An antibody Fv against a bacterial gamma-glutamylcyclotransferase AIG2-like domain protein

The binder covers a surface of helices, strands and loops on a bacterial gamma-glutamylcyclotransferase AIG2-like domain-containing protein. Helical residues form a nonpolar patch bordered by acidic side chains, while the neighbouring strands and loops offer tyrosine rings and backbone groups able to form hydrogen bonds. Every structure and binding outcome here is a prediction, with no experimental measurement behind it.

Target sequence: MAELLFSYGTLRQRDVQLSTFGRELNGSDDAIVGYRLGWVTITDPHVIETSGSDRHPILKSGTPEDAVDGSVFEITDAELVAADEYEVDDYQRVQVPLRSGRQAWVYVFAG

Starting Fv: VH: QVQLVQSGAEVKKPGSSVKVSCKASGGTLRKYVVSWVRQAPGQGLEYLGYINQVFDVINYNEKFKGRVTITADKSTSTAYMELSSLRSEDTAVYYCARGRARIRFPNHGFDVWGQGTMVTVSS VL: DVVMTQSPLSLPVTLGQPASISCRSSQSVLDSDGYNSLNWFQQRPGQSPRRLIYKASNRASGVPDRFSGSGSGTDFTLKISRVEAEDVGVYYCMQNYHLPWTFGQGTKLEIK

Co-folded model of the target and the binder:
Amino acid sequence: MAELLFSYGTLRQRDVQLSTFGRELNGSDDAIVGYRLGWVTITDPHVIETSGSDRHPILKSGTPEDAVDGSVFEITDAELVAADEYEVDDYQRVQVPLRSGRQAWVYVFAG
Amino acid sequence: QVQLVQSGAEVKKPGSSVKVSCKASGGTLRKYVVSWVRQAPGQGLEYLGYINQVFDVINYNEKFKGRVTITADKSTSTAYMELSSLRSEDTAVYYCARGRARIRFPNHGFDVWGQGTMVTVSS
Amino acid sequence: DVVMTQSPLSLPVTLGQPASISCRSSQSVLDSDGYNSLNWFQQRPGQSPRRLIYKASNRASGVPDRFSGSGSGTDFTLKISRVEAEDVGVYYCMQNYHLPWTFGQGTKLEIK
Repeated sequence: MAELLFSYGTLRQRDVQLSTFGRELNGSDDAIVGYRLGWVTITDPHVIETSGSDRHPILKSGTPEDAVDGSVFEITDAELVAADEYEVDDYQRVQVPLRSGRQAWVYVFAG
Repeated sequence: QVQLVQSGAEVKKPGSSVKVSCKASGGTLRKYVVSWVRQAPGQGLEYLGYINQVFDVINYNEKFKGRVTITADKSTSTAYMELSSLRSEDTAVYYCARGRARIRFPNHGFDVWGQGTMVTVSS
Repeated sequence: DVVMTQSPLSLPVTLGQPASISCRSSQSVLDSDGYNSLNWFQQRPGQSPRRLIYKASNRASGVPDRFSGSGSGTDFTLKISRVEAEDVGVYYCMQNYHLPWTFGQGTKLEIK
């Protein structure tokens, strides 16, 4: 029961995987097609502290030639439930098509 | 508003074990990593390990591997650290601290600390 | 293990004057999103540590704005723009990027 999680951020780093999941994740390079990265800057100190960052990436519609490079990782159903529990306050999980033809989950800023 | 309340001071003999508790009051340990840190008298801070109850992940500092056991009880919002085979060098104040972790931005620092538990190891 | 080196280890300061504490890591703590997993803690005499700064430059809730953090990668600085009597204590930097997480030796700030 494997789920696919796409990341263009720090989850791609081994130390982040180990500290969060307790294991190295099985992953490969891929891309979200038809989108580009944008950014939201947060100035409210309360929101910065609770969300963990003063800026958050968002996915913006792009041309068919636009893509967001990243990695897709195999995670368990239990790990996906745990990830949802971490992110529910600030992020929503959506499914996106990848360049490889696979479908993967990605967390997008909900604010 | 949230406080981490630790168990009381302990005096132990070399070779024994100690188990320190850390309970959240006015808040929760859910969505948090609970870390354990010690401070020998007049010395700096030293990381022992952490527990992440959401992902069921435990990390131990290799320096203490085999002597430190970290556990938690989700129903009581309490984390525990047990140090075995105590030596005089283990005399220290033991702190718990929590830190929020997220998939996007892991490893938020230690935002709330317990009051500390003095453990004295003497013959 | 990543070694965190603080300088100075002892910092006598006149009330109302600025103070600056340096922290250097033996490995970069900068992630691929451009954030540094570098924290500053204050420990007043007889108290538990308290978080001052997270991610190198963000003040924690309730921390006065006279405290600021800066730096990236391996070199970091905590500044106090005007030292007050309540600032007496020991200041620690800590990295929580590479396991095991490690602290600097501490800098003891005193009023002279």

Binder residues carry H: or L: for the heavy or light chain and are numbered sequentially along each chain. Target residues have no prefix. At the start, CDR-H2 lies over Phe21, Ala82 and Tyr86, CDR-H3 reaches Thr10, Glu87 and Tyr91, and the light chain meets Gln13, Asp15 and Glu49. Each trial modifies the template, meaning the best design so far, and is compared with it.

In trial 1, the predicted verdict on H:V54I is reduced binding. H:Val54, in CDR-H2, rests against Ala82, Glu85 and Tyr86. Isoleucine adds only one carbon, but the variant cannot be placed reliably on the target, so its contacts offer no explanation. The template is unchanged.

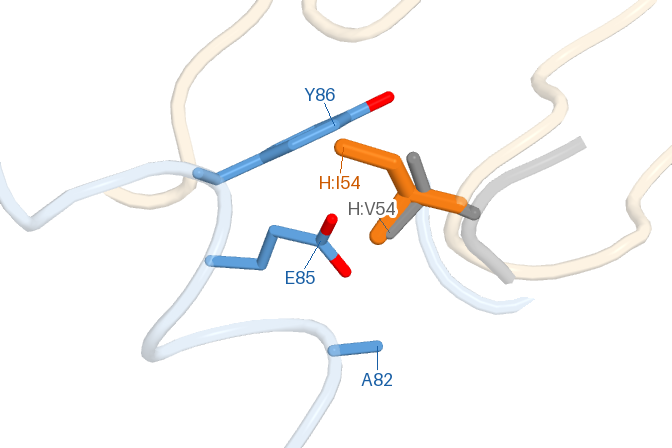
H:V54I beside Ala82, Glu85 and Tyr86, with the old side chain gray, the new one orange and target residues blue. In every panel, a dashed line is a polar contact in that particular model; only those that persist from model to model count as bonds in the text.

As a result of L:Y54N in trial 2, predicted affinity falls. The framework residue L:Tyr54 lies against Glu49 and hydrogen-bonds to its backbone. Asparagine may be too short to do the same, though the variant's pose is too uncertain to tell. Tyrosine stays.

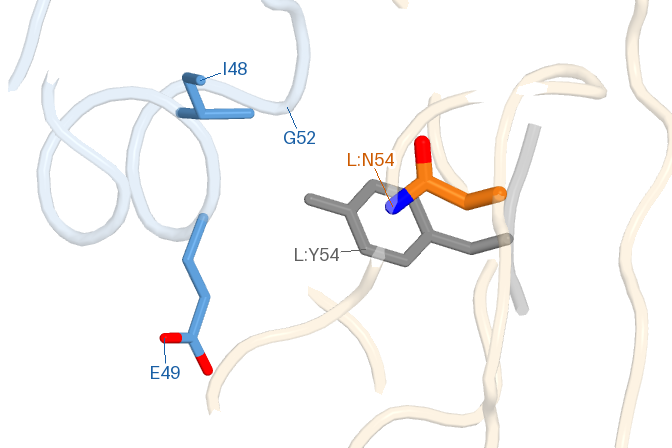
L:Y54N with target residues Ile48, Glu49 and Gly52.

The H:R104Q variant of trial 3 is predicted to engage the target more strongly than the template. In CDR-H3, H:Arg104 contacts Pro57 and Tyr91 and bonds to Thr10 through its own backbone, with no salt bridge for its charge. Glutamine instead hydrogen-bonds to the backbone of Phe6 and lies against Tyr107. A neutral amide plausibly suits these strand residues better than an unpaired charge. The whole pose also shifts: H:Lys31 gains a salt bridge to Asp90, while H:Arg100 loses one to Asp89. This variant becomes the template.

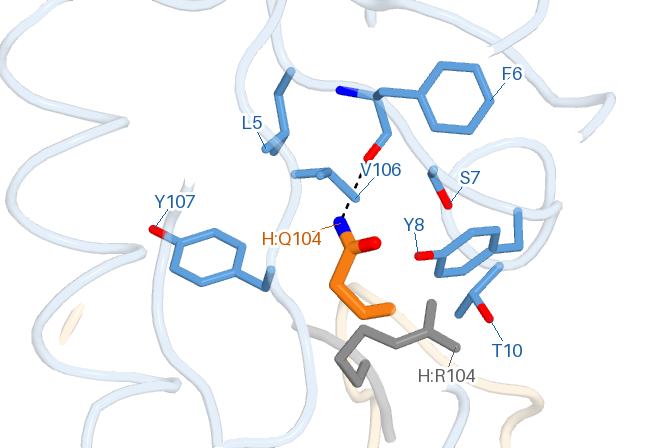
H:R104Q among target residues Phe6, Ser7, Tyr8, Thr10 and Tyr107.

Engineered into the template in trial 4, H:R30H roughly preserves modelled binding. In the current pose, H:Arg30 of CDR-H1 only grazes Glu85 and Tyr86, and histidine likewise brushes Glu85. Its neighbour H:Lys31 trades the Asp90 salt bridge for a bond to the Glu85 backbone. So peripheral a side chain probably contributes little either way, and the edit is not kept.

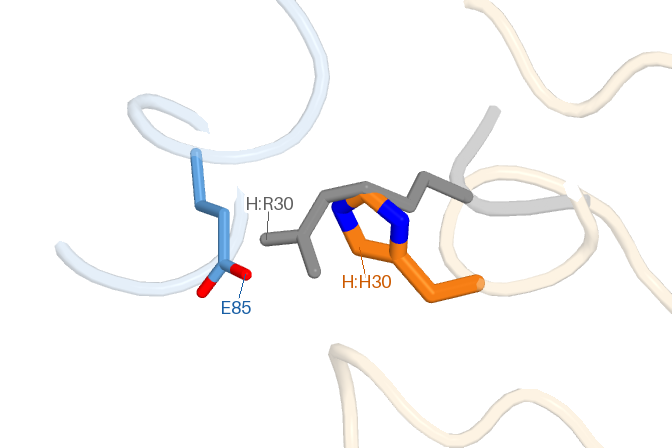
H:R30H next to target residue Glu85.

In trial 5, the computed verdict on H:V54I with H:I103F is improved binding. H:Ile54 touches the same residues as valine did. In CDR-H3, H:Phe103 keeps isoleucine's contacts with Leu11, Ala83, Tyr86 and Glu87 and extends to Thr20, Phe21 and Tyr107, while its backbone adds hydrogen bonds to Ser7, Thr10 and Leu11. The ring appears to fill a largely nonpolar pocket more completely. That and trial 1 suggest phenylalanine as the source of the gain, but it is not tested alone. Both edits enter the template.

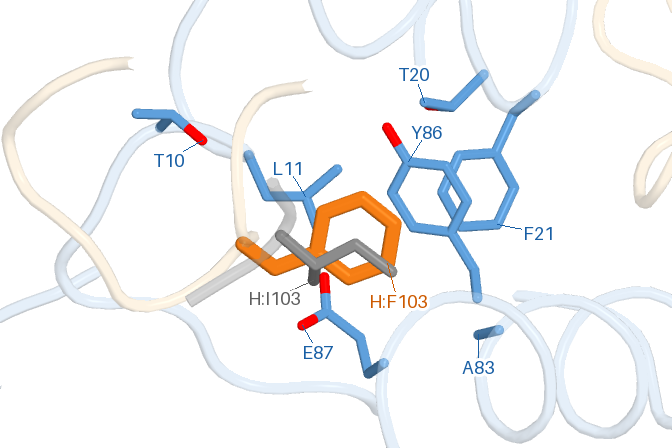
H:I103F among target residues Leu11, Thr20, Phe21, Ala83, Tyr86 and Glu87.

As a result of H:Q104V in trial 6, modelled affinity drops. By now H:Gln104 hydrogen-bonds to Ser7 and to the backbone of Phe6 and Tyr8, and lies among Tyr8, Tyr91 and Tyr107. Valine merely rests against Pro57 and Tyr91. Its short, nonpolar side chain cannot replace the amide's hydrogen bonds, which is the likely cost. Glutamine stays.

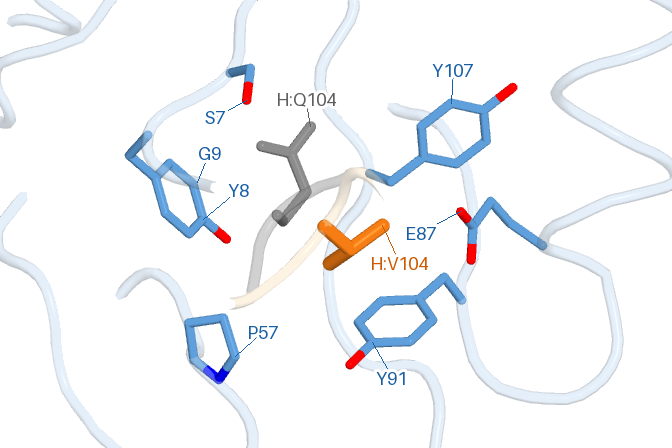
H:Q104V with target residues Ser7, Tyr8, Pro57, Tyr91 and Tyr107.

The variant of trial 7, carrying H:Q104R and H:H108E, is expected to engage the target far less strongly than the template. Arginine finds a salt bridge with Glu87 but gives up glutamine's bonds to Phe6, Ser7 and Tyr8. Position H:108, also in CDR-H3, remains marginal, skimming Gln13 and Val16 as histidine and Ser51 and Gly52 as glutamate. The lost bonds probably matter, though a new negative charge facing an acidic target may add to the penalty. Neither edit is kept.

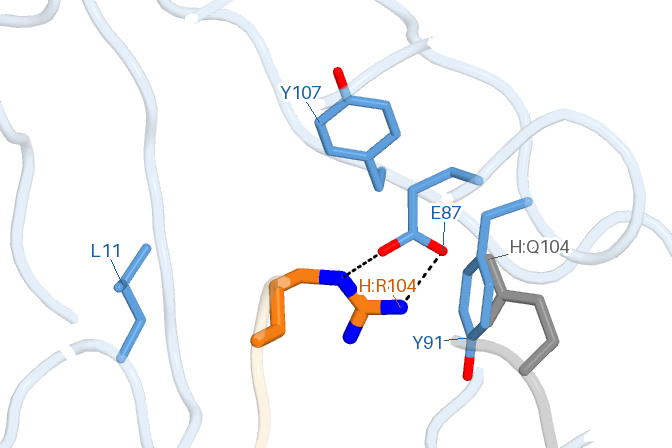
H:Q104R near target residues Leu11, Glu87, Tyr91 and Tyr107, with the old binder laid onto the new pose.

Introduced together in trial 8, H:R100D and H:F103L loosen predicted binding. H:Arg100 of CDR-H3 lies along Tyr86 and bonds to its backbone, whereas aspartate only brushes Ser51. Leucine still meets Thr20, Ala83, Tyr86 and Glu87, but loses Leu11, Phe21 and Tyr107, along with the backbone bonds to Ser7, Thr10 and Leu11. Both smaller side chains surrender contacts, so either could be responsible. The template stands.

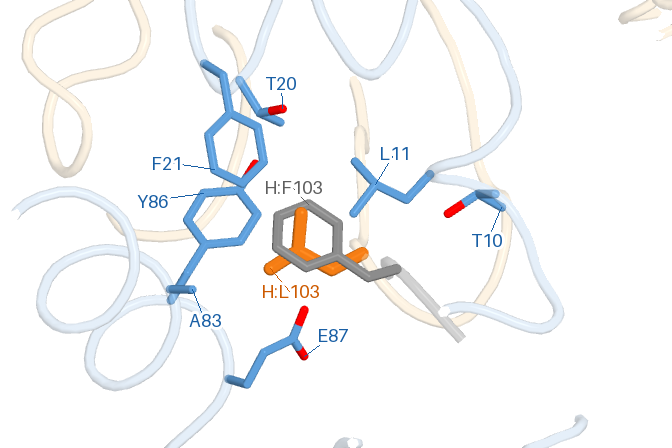
H:F103L among target residues Leu11, Thr20, Phe21, Ala83, Tyr86 and Glu87.

In trial 9, the modelled verdict on H:R100Y with H:F105Y is reduced binding. H:Tyr100, like aspartate, lets go of Tyr86 and scarcely reaches Ser51. Further along CDR-H3, H:Tyr105 keeps phenylalanine's contacts with Ser53, His56, Pro57 and Tyr91, loses Ser51 and adds a hydrogen bond to His56. The recurring loss at Tyr86 suggests that H:Arg100 is useful, although neither trial isolates it. Both edits are dropped.

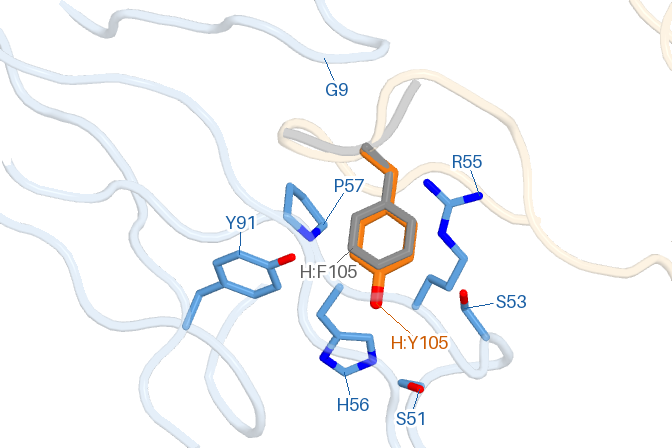
H:F105Y beside target residues Ser51, Ser53, His56, Pro57 and Tyr91.

As a result of H:F103L and H:Q104R in trial 10, a great deal of predicted affinity is lost. Leucine retains the backbone bond to Glu87 but not those to Ser7, Thr10 and Leu11. Arginine returns to Pro57 and Tyr91, leaving Phe6, Ser7 and Tyr8. The binder also moves and recovers some of its starting contacts, which suggests that H:Phe103 and H:Gln104 together help hold the newer pose. Both remain in the template.

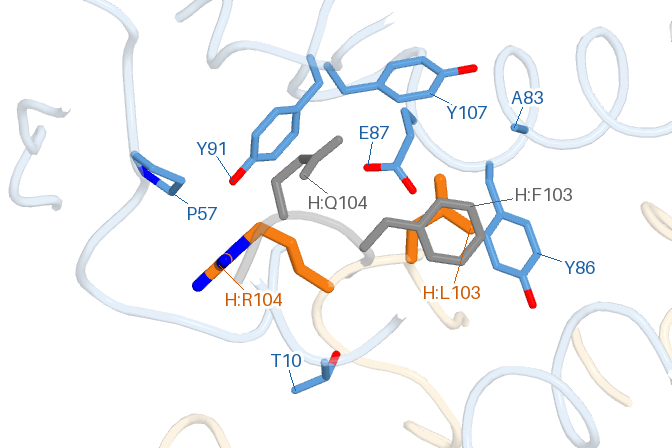
H:F103L and H:Q104R with target residues Thr10, Pro57, Tyr86, Glu87, Tyr91 and Tyr107.

The H:F55A variant of trial 11 is computed to engage the target far less strongly than the template. The ring of H:Phe55, in CDR-H2, covers Thr20, Phe21, Ala82, Ala83 and Tyr86, while alanine makes only glancing contact with Thr20 and Tyr86. Because this edit comes alone, the loss can be traced to removing the ring, most likely because the nonpolar patch is left poorly covered. Phenylalanine stays.

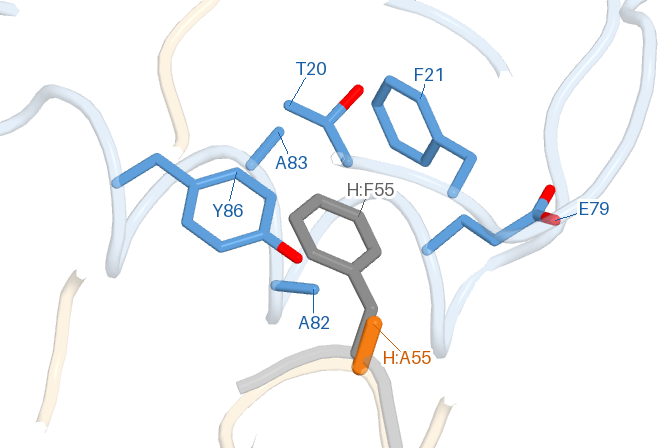
H:F55A facing target residues Thr20, Phe21, Ala82, Ala83 and Tyr86.

Engineered into the template in trial 12, L:Y97T loosens computed binding. This CDR-L3 position hydrogen-bonds to Arg14 through its backbone with either residue, but only tyrosine also lies against it. The adjacent L:Asn96 loses its close fit with Asp15 as well. A broad ring seems a better partner for the long arginine than a short, branched side chain, and tyrosine is retained.

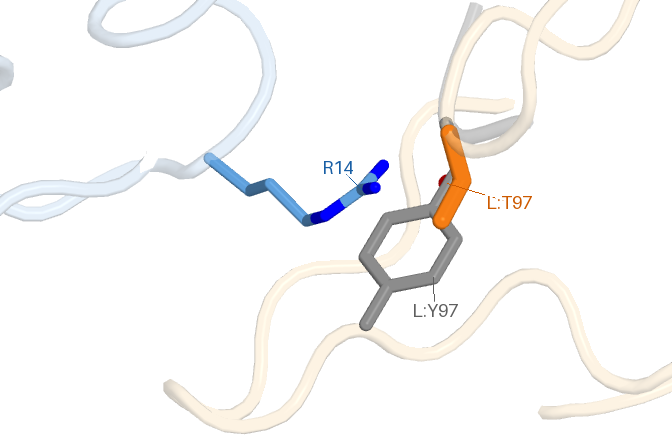
L:Y97T next to target residue Arg14.

In trial 13, the predicted verdict on H:Q104R with L:N96S is reduced binding. Here arginine is well supplied with hydrogen bonds, to Tyr8, Tyr91 and the backbone of Pro57 and Tyr107, yet it lacks those to Phe6 and Ser7. In CDR-L3, L:Asn96 touches and bonds to Asp15, which the shorter serine hardly reaches. The new bonds apparently do not repay what is given up, though the cost cannot be divided between the edits. Neither is kept.

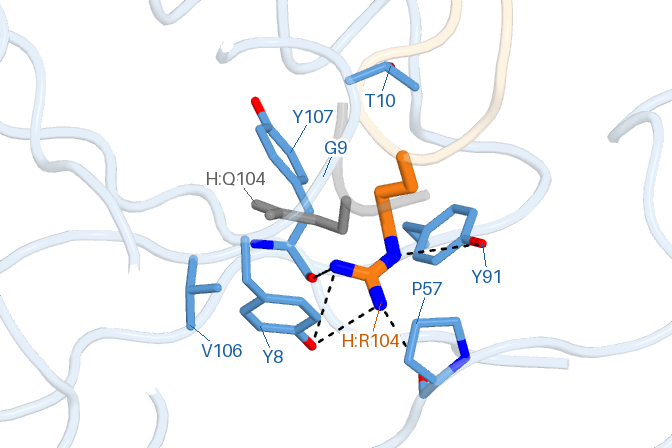
H:Q104R among target residues Tyr8, Thr10, Pro57, Tyr91 and Tyr107.

As a result of H:F105A and L:D33N in trial 14, predicted affinity is gained. Alanine keeps the backbone-to-backbone bond with Thr10 but sheds the ring's contacts with Ser51, Ser53, His56, Pro57 and Tyr91. In CDR-L1, asparagine replaces aspartate's salt bridge to Arg12 with a hydrogen bond to that residue's backbone. Since contacts are mostly lost, they do not explain the gain. Relief of crowding or a lower cost of removing water from a neutral side chain might, but neither edit is isolated. Both enter the template.

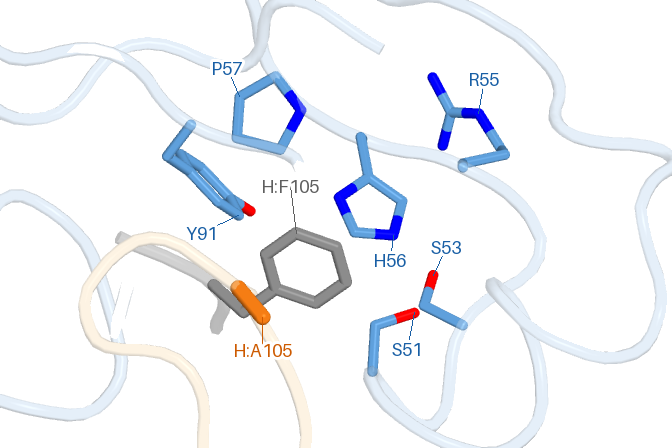
H:F105A beside target residues Ser51, Ser53, His56, Pro57 and Tyr91.

The variant of trial 15, carrying H:A105V and L:Y35Q, is predicted to engage the target less strongly than the template. Valine restores contact with Ser53 and His56 and still bonds to Thr10. In CDR-L1, L:Tyr35 spans Arg12 and Gln13, whereas glutamine meets only Gln13, and L:Asn96 again loses its fit with Asp15. Added bulk at H:105, the missing tyrosine ring or both could account for the decline. The template is unchanged.

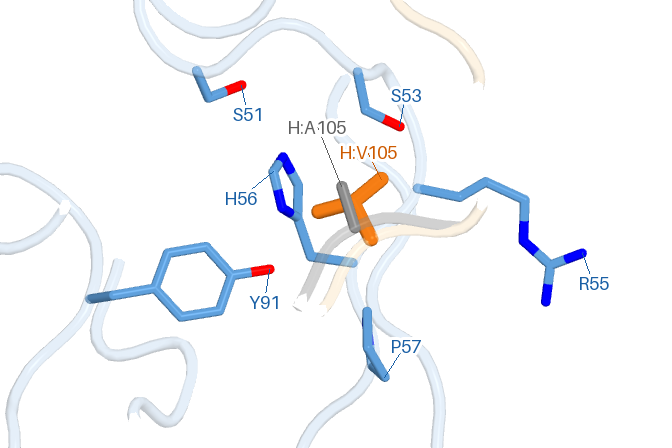
H:A105V with target residues Ser53, His56, Pro57 and Tyr91.

The best design is therefore the one from trial 14. It carries H:V54I, H:I103F, H:R104Q, H:F105A and L:D33N, has a confidently modelled interface, and is predicted to bind far better than the starting Fv.

Final Fv: VH: QVQLVQSGAEVKKPGSSVKVSCKASGGTLRKYVVSWVRQAPGQGLEYLGYINQIFDVINYNEKFKGRVTITADKSTSTAYMELSSLRSEDTAVYYCARGRARFQAPNHGFDVWGQGTMVTVSS VL: DVVMTQSPLSLPVTLGQPASISCRSSQSVLDSNGYNSLNWFQQRPGQSPRRLIYKASNRASGVPDRFSGSGSGTDFTLKISRVEAEDVGVYYCMQNYHLPWTFGQGTKLEIK

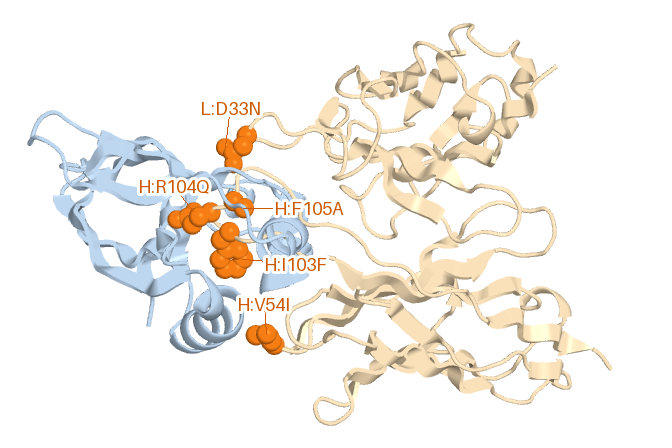
The final complex, with the target pale blue, the binder pale orange and the side chains that differ from the start as orange spheres.

Against this target, the predictions favour an interface carried by CDR-H2 and CDR-H3. Aromatic rings at H:55 and H:103 cover the patch around Thr20, Phe21, Ala83 and Tyr86, and a neutral amide at H:104 bonds to Phe6, Ser7 and Tyr8. The backbone from H:102 to H:105 adds bonds around Thr10, and a tyrosine at L:97 lies against Arg14. Single edits support the choices at H:55, H:104 and L:97. Phenylalanine at H:103, arginine at H:100, alanine at H:105, asparagine at L:33 and L:96, and tyrosine at L:35 rest on paired edits and are less certain, while the evidence for isoleucine at H:54 is mixed. Position H:30 tolerates histidine in the template tested.

The predictions disfavour shrinking the rings at H:55, L:54 and L:97, and probably at H:103, or replacing the H:104 amide with arginine or valine. They also caution against valuing contacts for their own sake, since variants with a new salt bridge at H:104 or more contact at H:105 can still have lower predicted affinity.